The target is a KEOPS complex Pcc1-like subunit from Methanomassiliicoccales, or possibly one domain of it: MMSLELEVTYPDAASARAVMDALGPDNKGYVASEQRDSTIVFRMEAESAGTMRNTADDLLACLKVAEESVGLATERD

The starting binder is a nanobody (VHH) of 119 residues: QVQLVESGGGLVQPGGSLRLSCAASGFTISDHYMYWVRQAPGKGPEWLSHMSPDGYTIKYTDSVKGRFTISRDNAKNTLYLQMNSLKPDDTAVYYCVAATVDLNEDAYWGQGTQVTVSS

Modelled complex:
């Protein structure tokens, strides 16, 4: 079994909260997440490098969409 | 060149159904994670559902699970959201989003389609 921890730091706690909310609780099937102030910590475990890559890829794509979601009005205006 | 165009929104009564379509051009949706995200007036954006490029991973937020179904038709390069048992709380602008795992690429966003659930 292998594990991965990803930490993503935002400009402030409000930004991190907005991203957490945009991700939604059910988007995190194989991934545990925790907000610590302006940082979100994601933890995942997998039995193979291939499964780990797939899990991480899914998370990163979801993060991209969540981050863009929270900038929706600013970028679109 | 790249474009996502949502359609199928409108006014519907509680308990009703709508099917949203998202037609893609300029890229092939089979290579992308495809998403539905909505934003209600005065609220932050809400992820609803997404589907992996190969279609084997499909996820839903709890509030729509069992009522909404995401699907795609790769031959028509189109993503769908079937929305059943609609509630007033589902009133929002619904966005189609396409993303790859290439971190140097921003996601593609549609213009959104309005769904209004009201008596």
């Amino acid at each position: 079994m292998m594990s991965l921890e990803l930490e993503v730091t935002y400009p402030d706690a409000a930004s991190a909260r907005a991203v957490m909310d945009a991700l939604g609780p059910d988007n995190k099937g194989y991934v545990a997440s925790e907000q610590r102030d302006s940082t979100i910590v994601f933890r995942m475990e997998a039995e193979s490098a291939g499964t780990m890559r797939n899990t991480a890829d899914d998370l990163l794509a979801c993060l991209k969409v969540a981050e863009e979601s929270v900038g929706l009005a600013t970028e679109r205006d | 060149q790249v474009q996502l165009v949502e359609s199928g929104g409108g006014l519907v009564q509680p308990g009703g159904s709508l099917r949203l379509s998202c037609a893609a051009s300029g890229f092939t949706i089979s290579d992308h994670y495809m998403y539905w995200v909505r934003q209600a007036p005065g609220k932050g954006p809400e992820w609803l559902s997404h589907m992996s490029p190969d279609g084997y991973t499909i996820k839903y937020t709890d509030s729509v699970k069992g009522r909404f179904t995401i699907s795609r038709d790769n031959a028509k390069n189109t993503l769908y959201l079937q929305m059943n048992s609609l509630k007033p709380d589902d009133t929002a602008v619904y966005y189609c989003v396409a993303a790859t795992v290439d971190l140097n690429e921003d996601a593609y966003w549609g213009q959104g389609t309005q769904v209004t659930v009201s008596s």

The site comprises helical target residues between N54 and V70, together with D21 to L23 and the loop from D26 to G29. It mixes acidic side chains (D26, D57, D58, E68) with hydrophobic ones (L60, A61, C62, V65) and the basic K64. Numbering runs sequentially along each chain and follows no antibody scheme. Every structure and outcome described here is computed, not measured.

The first candidate carries Y33N in the binder's CDR1, where the tyrosine rests against target residues D58 and A61. On this swap, predicted binding drops sharply. The complex cannot be modelled with confidence, so the new contacts are unknown, but asparagine is probably too short to cover the same surface.

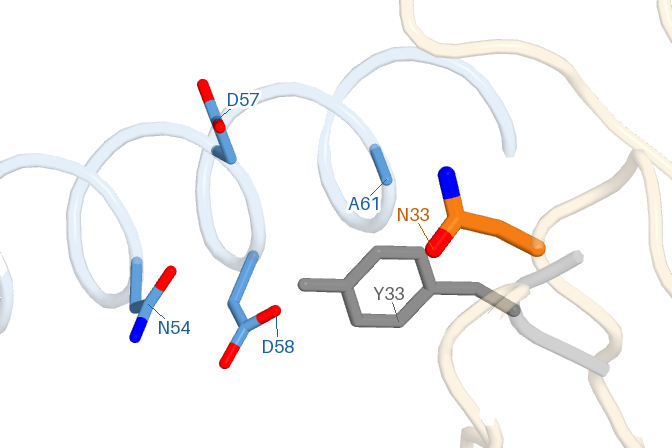
Y33N near target residues N54, D57, D58 and A61, with the old side chain in gray, the new one in orange and the target's residues in blue. Only one of the repeated predictions is pictured each time, with dashes for its possible hydrogen bonds; some don't hold up in repeat predictions, and the text doesn't count them.

The next candidate pairs L103F and D106E in CDR3. The leucine touches the target's L60, and the aspartate lies near the like-charged E68. Edited this way, the binder is expected to bind less strongly. F103 still meets L60, while E106 only grazes E68. The added bulk gains no new partner and the negative charge remains, though neither swap can be blamed alone.

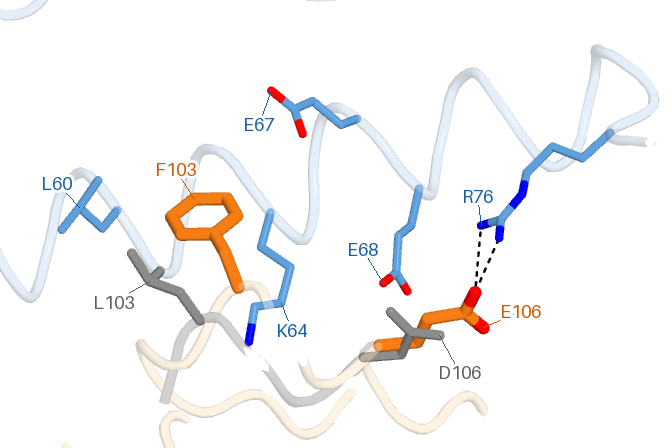
L103F and D106E with target residues L60, K64, E67, E68 and R76.

A107H replaces a CDR3 alanine whose backbone hydrogen-bonds to the target's E68. The predicted outcome is a greatly destabilized complex. No reliable arrangement emerges; a ring may be hard to fit where the main chain approaches the target so closely.

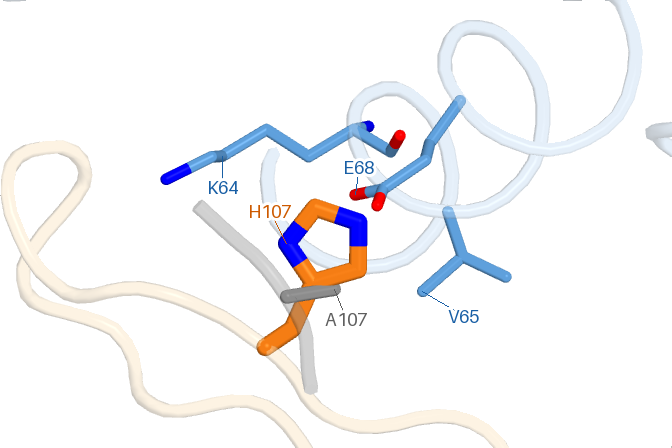
A107H with target residues K64, V65 and E68.

Y35W and D106N are tried together. The CDR1 tyrosine lies against target residues A61, C62 and V65 and hydrogen-bonds to the backbone of the first two, while D106 neighbours E68. With this pair, predicted binding falls steeply. The placement of the binder becomes uncertain. Tryptophan may be too large for the site, but its effect cannot be separated from that of the asparagine.

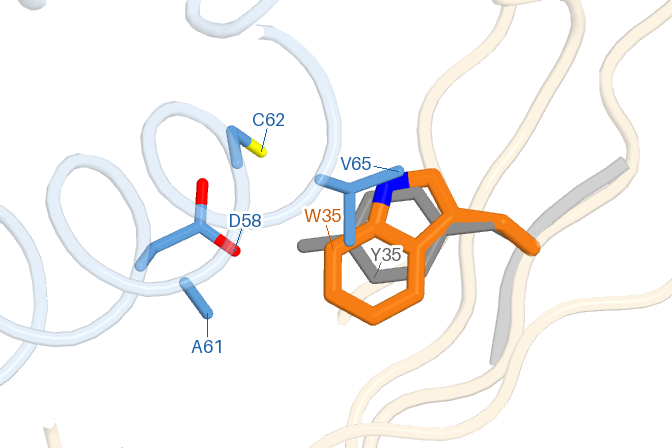
Y35W with target residues D58, A61, C62 and V65.

D106P changes only the aspartate beside the target's E68. If the binder takes this swap, it is expected to bind more weakly. The proline brushes K64 and E68, and the binder's L103 loses its contact with L60. The like charge is gone, but proline's restricted backbone may distort the loop enough to outweigh that relief.

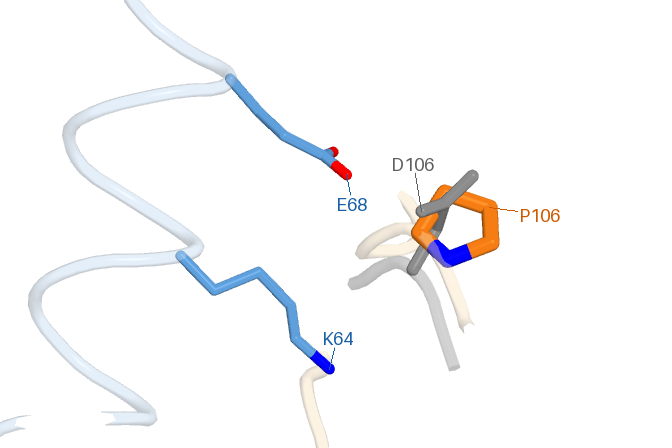
D106P with target residues K64 and E68.

D106S exchanges the same aspartate, still facing E68, for serine. The modelled outcome is a more stable complex, and this candidate becomes the best design so far. Serine also touches K64 and E68 only lightly, so the gain probably comes from removing repulsion without constraining the loop as proline might.

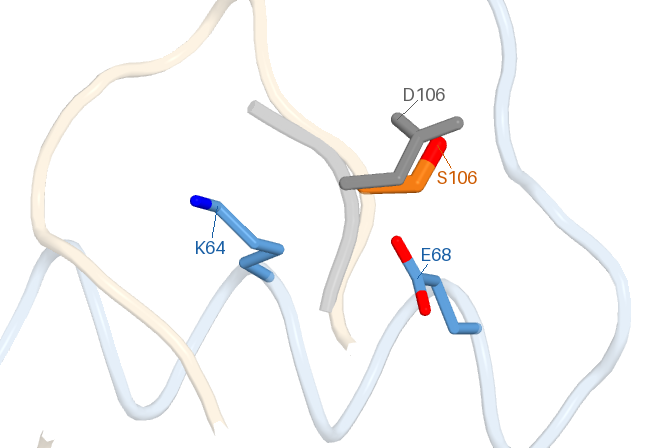
D106S with target residues K64 and E68.

Built on that design, E105L replaces a CDR3 glutamate whose backbone hydrogen-bonds to the target's K64. Here predicted binding goes down markedly. Leucine leans on K64 without that bond, and the binder's T100 loses its own backbone bond to the lysine. V101 gains contact with the target's L60 and A61, but P45 parts from V70 and D62 rests less closely on D26. Hydrophobic contact seems a poor substitute for the polar grip on K64.

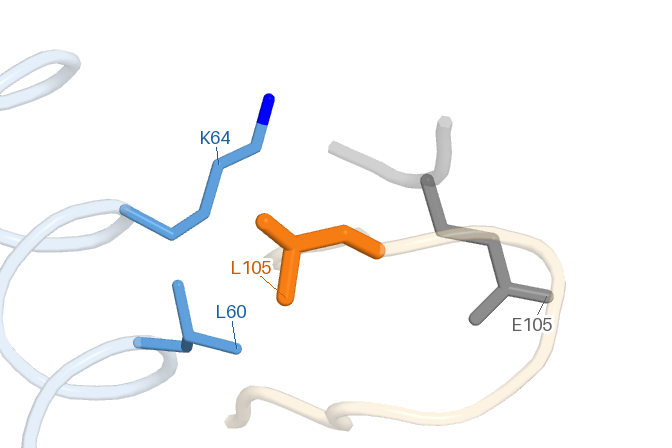
E105L with target residues L60 and K64.

A107N returns to the alanine that bonds to the target's E68 through its backbone. So edited, the binder is predicted to bind far less strongly. Asparagine keeps that bond and adds others to K64 and E68, and the binder's T100 gains one to K64. However, P45, V97 and V101 lose their respective contacts with the target's V70, V65 and D57. As with histidine, a larger side chain may disturb the wider fit.

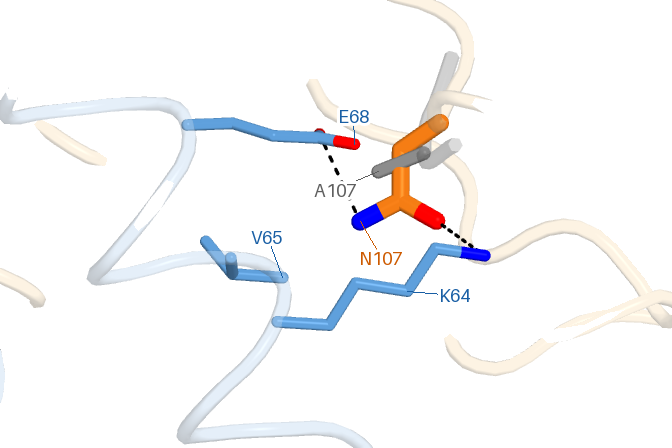
A107N with target residues K64, V65 and E68.

Another candidate combines Y33F with D102H. The tyrosine covers the target's D58 and A61, and the backbone of the CDR3 aspartate bonds to K64. The computed outcome is a much less stable complex. F33 keeps both contacts and also reaches D57, and H102 retains the backbone bond, so the contacts do not explain the loss. Either the missing hydroxyl or the missing negative charge near K64 could matter.

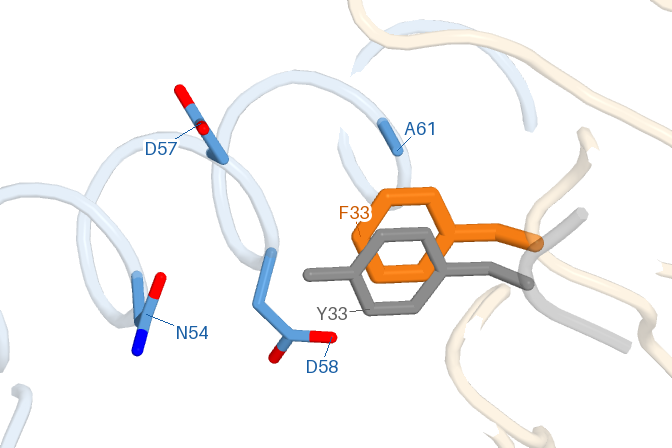
Y33F with target residues N54, D57, D58 and A61.

Y35F comes with T100N. The tyrosine touches the target's A61, C62 and V65 and bonds to the helix backbone, while the CDR3 threonine makes a backbone bond to K64. With these swaps, predicted binding goes up, and both are carried forward. F35 preserves the hydrophobic contacts without a hydroxyl, and N100 adds a side-chain bond to K64 alongside the backbone one. Either or both could account for the gain.

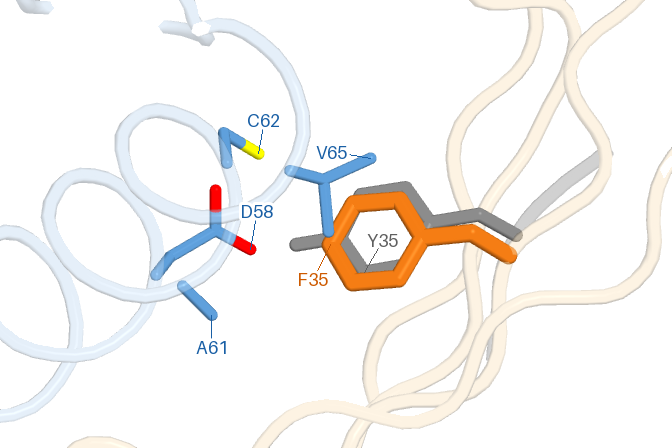
Y35F with target residues D58, A61, C62 and V65.

F35I and S106F then alter the ring that sits on the target's A61, C62 and V65 and the serine that skims K64 and E68. If both are made, the binder is expected to bind much more weakly. I35 retains only a faint touch on V65, while F106 spreads over E68, A73 and E75. The binder's Y33 gains a hydrogen bond to D58, and A107 loses a contact with K64. New contact at the edge may not repay a gap at the centre, although the swaps are not tested separately.

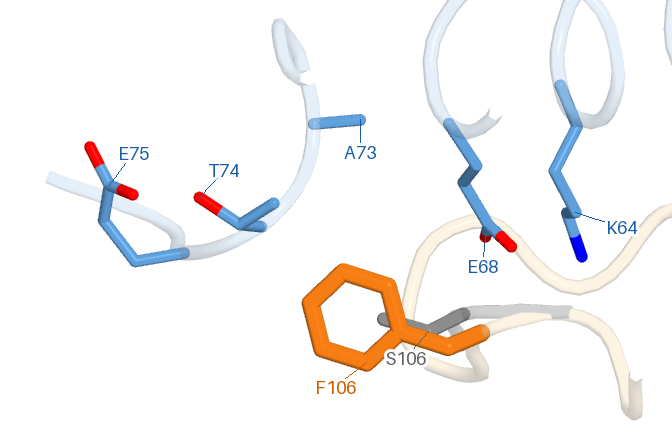
S106F with target residues K64, E68, A73, T74 and E75.

H50E replaces a CDR2 histidine that hydrogen-bonds to the target's D58 and lies against both D58 and C62. The predicted outcome is severe destabilization of the complex. No dependable model of the bound state results. Glutamate would put a negative charge beside D58, plausibly turning a hydrogen bond into repulsion.

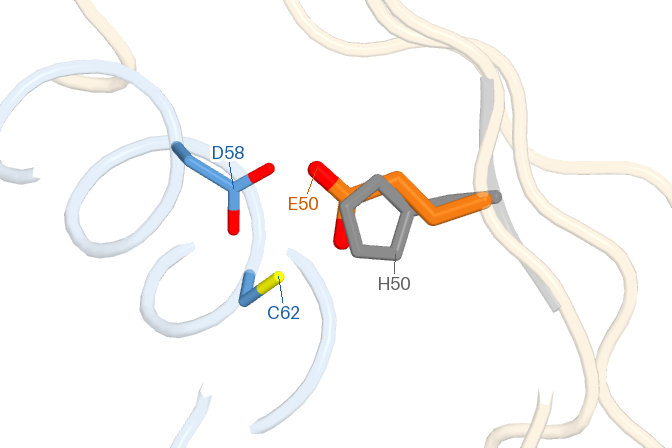
H50E, with the variant laid onto the earlier design's pose, beside target residues D58 and C62.

V97P changes the valine at the base of CDR3, which contacts the target's V65. On this swap, predicted binding rises, and the candidate is now the best design so far. Proline touches the same V65, so the contacts alone offer no explanation. Its ring may steady the start of the loop while keeping the contact hydrophobic.

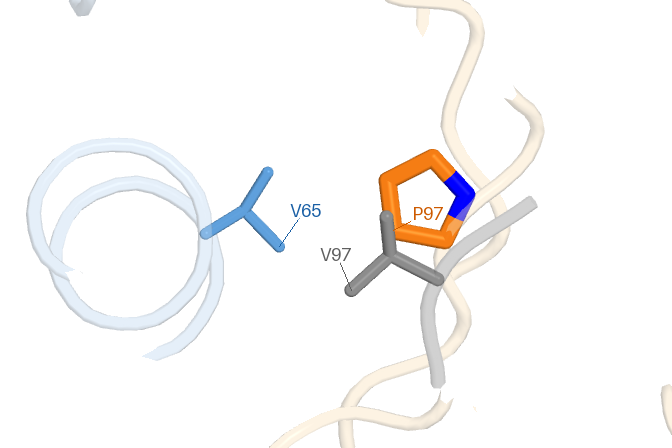
V97P with target residue V65.

In that background, F35Q replaces the phenylalanine lying on the target's A61, C62 and V65. With glutamine there, the binder is predicted to bind far less strongly. Q35 hydrogen-bonds to the backbone of A61 and still touches C62 and V65. A flexible polar side chain apparently cannot replace an aromatic ring on this hydrophobic patch.

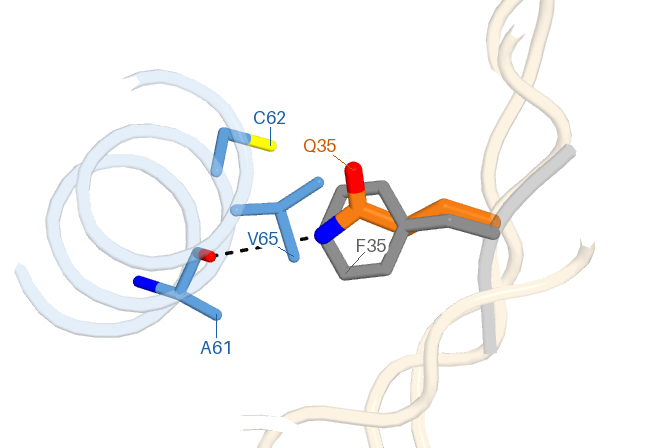
F35Q with target residues A61, C62 and V65.

V101K places a lysine in CDR3 where valine rests against the target's D57. The modelled outcome is a less stable complex. Despite the opposite charge of D57, the lysine finds no lasting partner. The binder's L103 gains contact with A61, but Y33 leaves D58, W47 leaves N27, and N100 loses its backbone bond to K64. The compact valine may help to seat the loop.

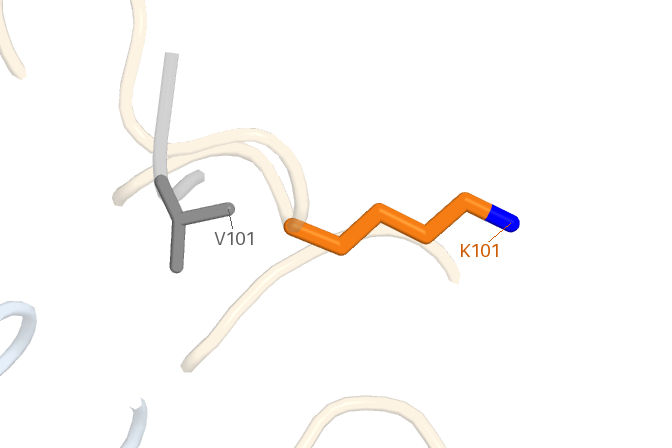
V101K, with the old binder laid onto the new pose and no target residue close enough to be drawn.

Y33R replaces the tyrosine, which by now spans the target's D57, D58 and A61. For this swap, predicted binding declines. Arginine forms a salt bridge with D58 and keeps A61, and the binder's V101 gains L60 and A61. Yet N100 and D102 lose their hydrogen bonds to K64, which suggests that the salt bridge comes at the cost of displacing CDR3.

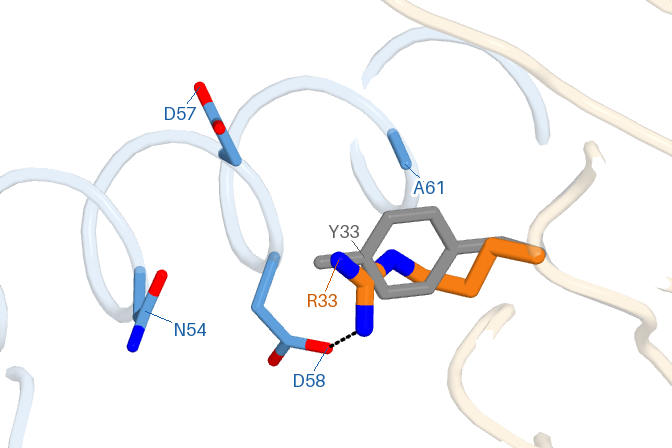
Y33R with target residues N54, D57, D58 and A61.

L103P changes a leucine that at this stage only brushes the target's L60. So edited, the binder is expected to bind about as strongly as before, and the swap is not kept. Proline makes no persistent contact with the target, implying that the leucine contributes little in this design.

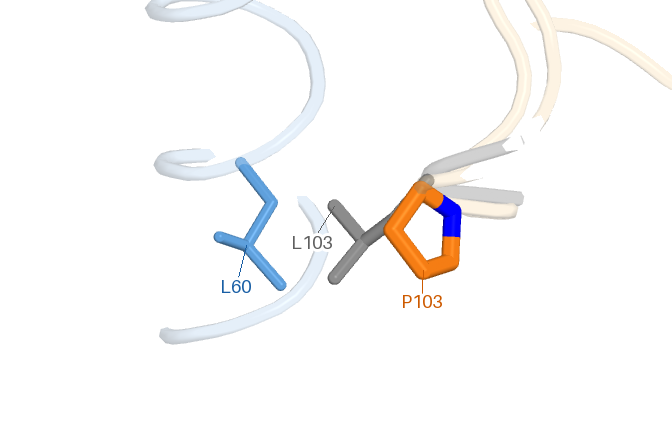
L103P with target residue L60.

V101E puts glutamate in place of the valine against the target's D57. The predicted outcome is a substantially destabilized complex. Like lysine, glutamate fails to settle on the target, and the same contacts of the binder's Y33, W47 and N100 disappear, while L103 gains A61 and K64. Both charges therefore seem to unseat the loop, and repulsion from D57 may explain why the negative one fares worse.

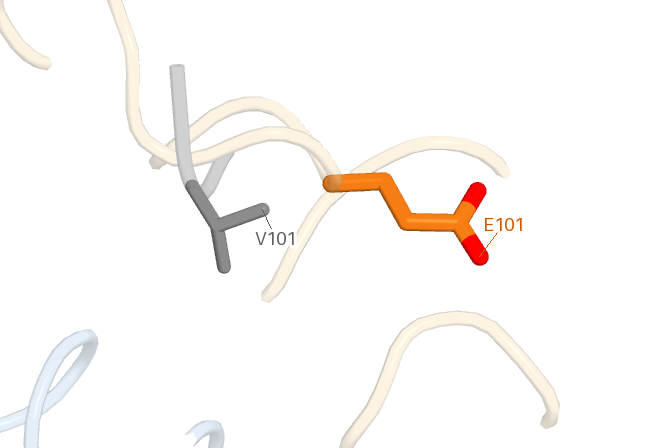
V101E, with the old binder laid onto the new pose and no target residue near enough to be drawn.

The best design overall carries Y35F, V97P, T100N and D106S. Its interface is modelled with confidence, and it is predicted to bind far better than the starting nanobody: QVQLVESGGGLVQPGGSLRLSCAASGFTISDHYMFWVRQAPGKGPEWLSHMSPDGYTIKYTDSVKGRFTISRDNAKNTLYLQMNSLKPDDTAVYYCPAANVDLNESAYWGQGTQVTVSS

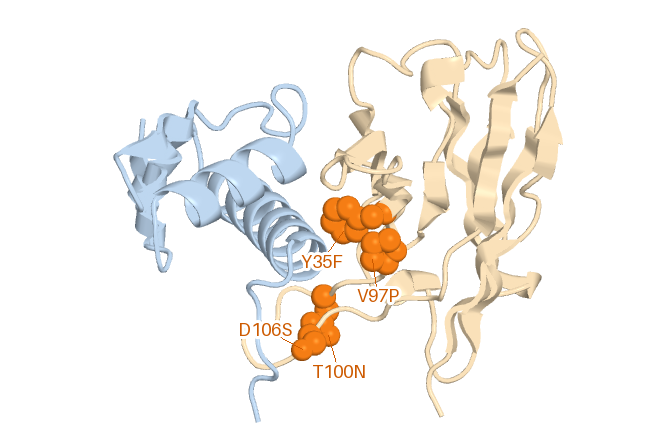
The whole final complex, with the target in pale blue, the binder in pale orange and the side chains that differ from the start as orange spheres.

For this target, the predictions favor hydrophobic cover over A61, C62 and V65, supplied by phenylalanine at binder position 35 and proline at 97. The acidic stretch at D57 and D58 is best met by the binder's Y33, the hydrogen-bonding H50, the salt-bridging K59 and a compact, uncharged V101. The target's K64 is held by the backbones of N100, D102 and E105 and by the N100 side chain. Near the target's E68, the models prefer small residues, with serine at 106 and alanine at 107, whereas position 103 appears to contribute little. The framework residues P45, W47, T61, D62 and W109 complete the interface, although none is varied here.

The predictions argue against acidic residues at binder positions 50 and 106, either charge at 101, glutamine at 35, proline at 106 and larger side chains at 107. They also disfavor swaps that gain a local hydrogen bond or salt bridge while loosening the hydrophobic core of the interface or the hold of CDR3 on the target's K64.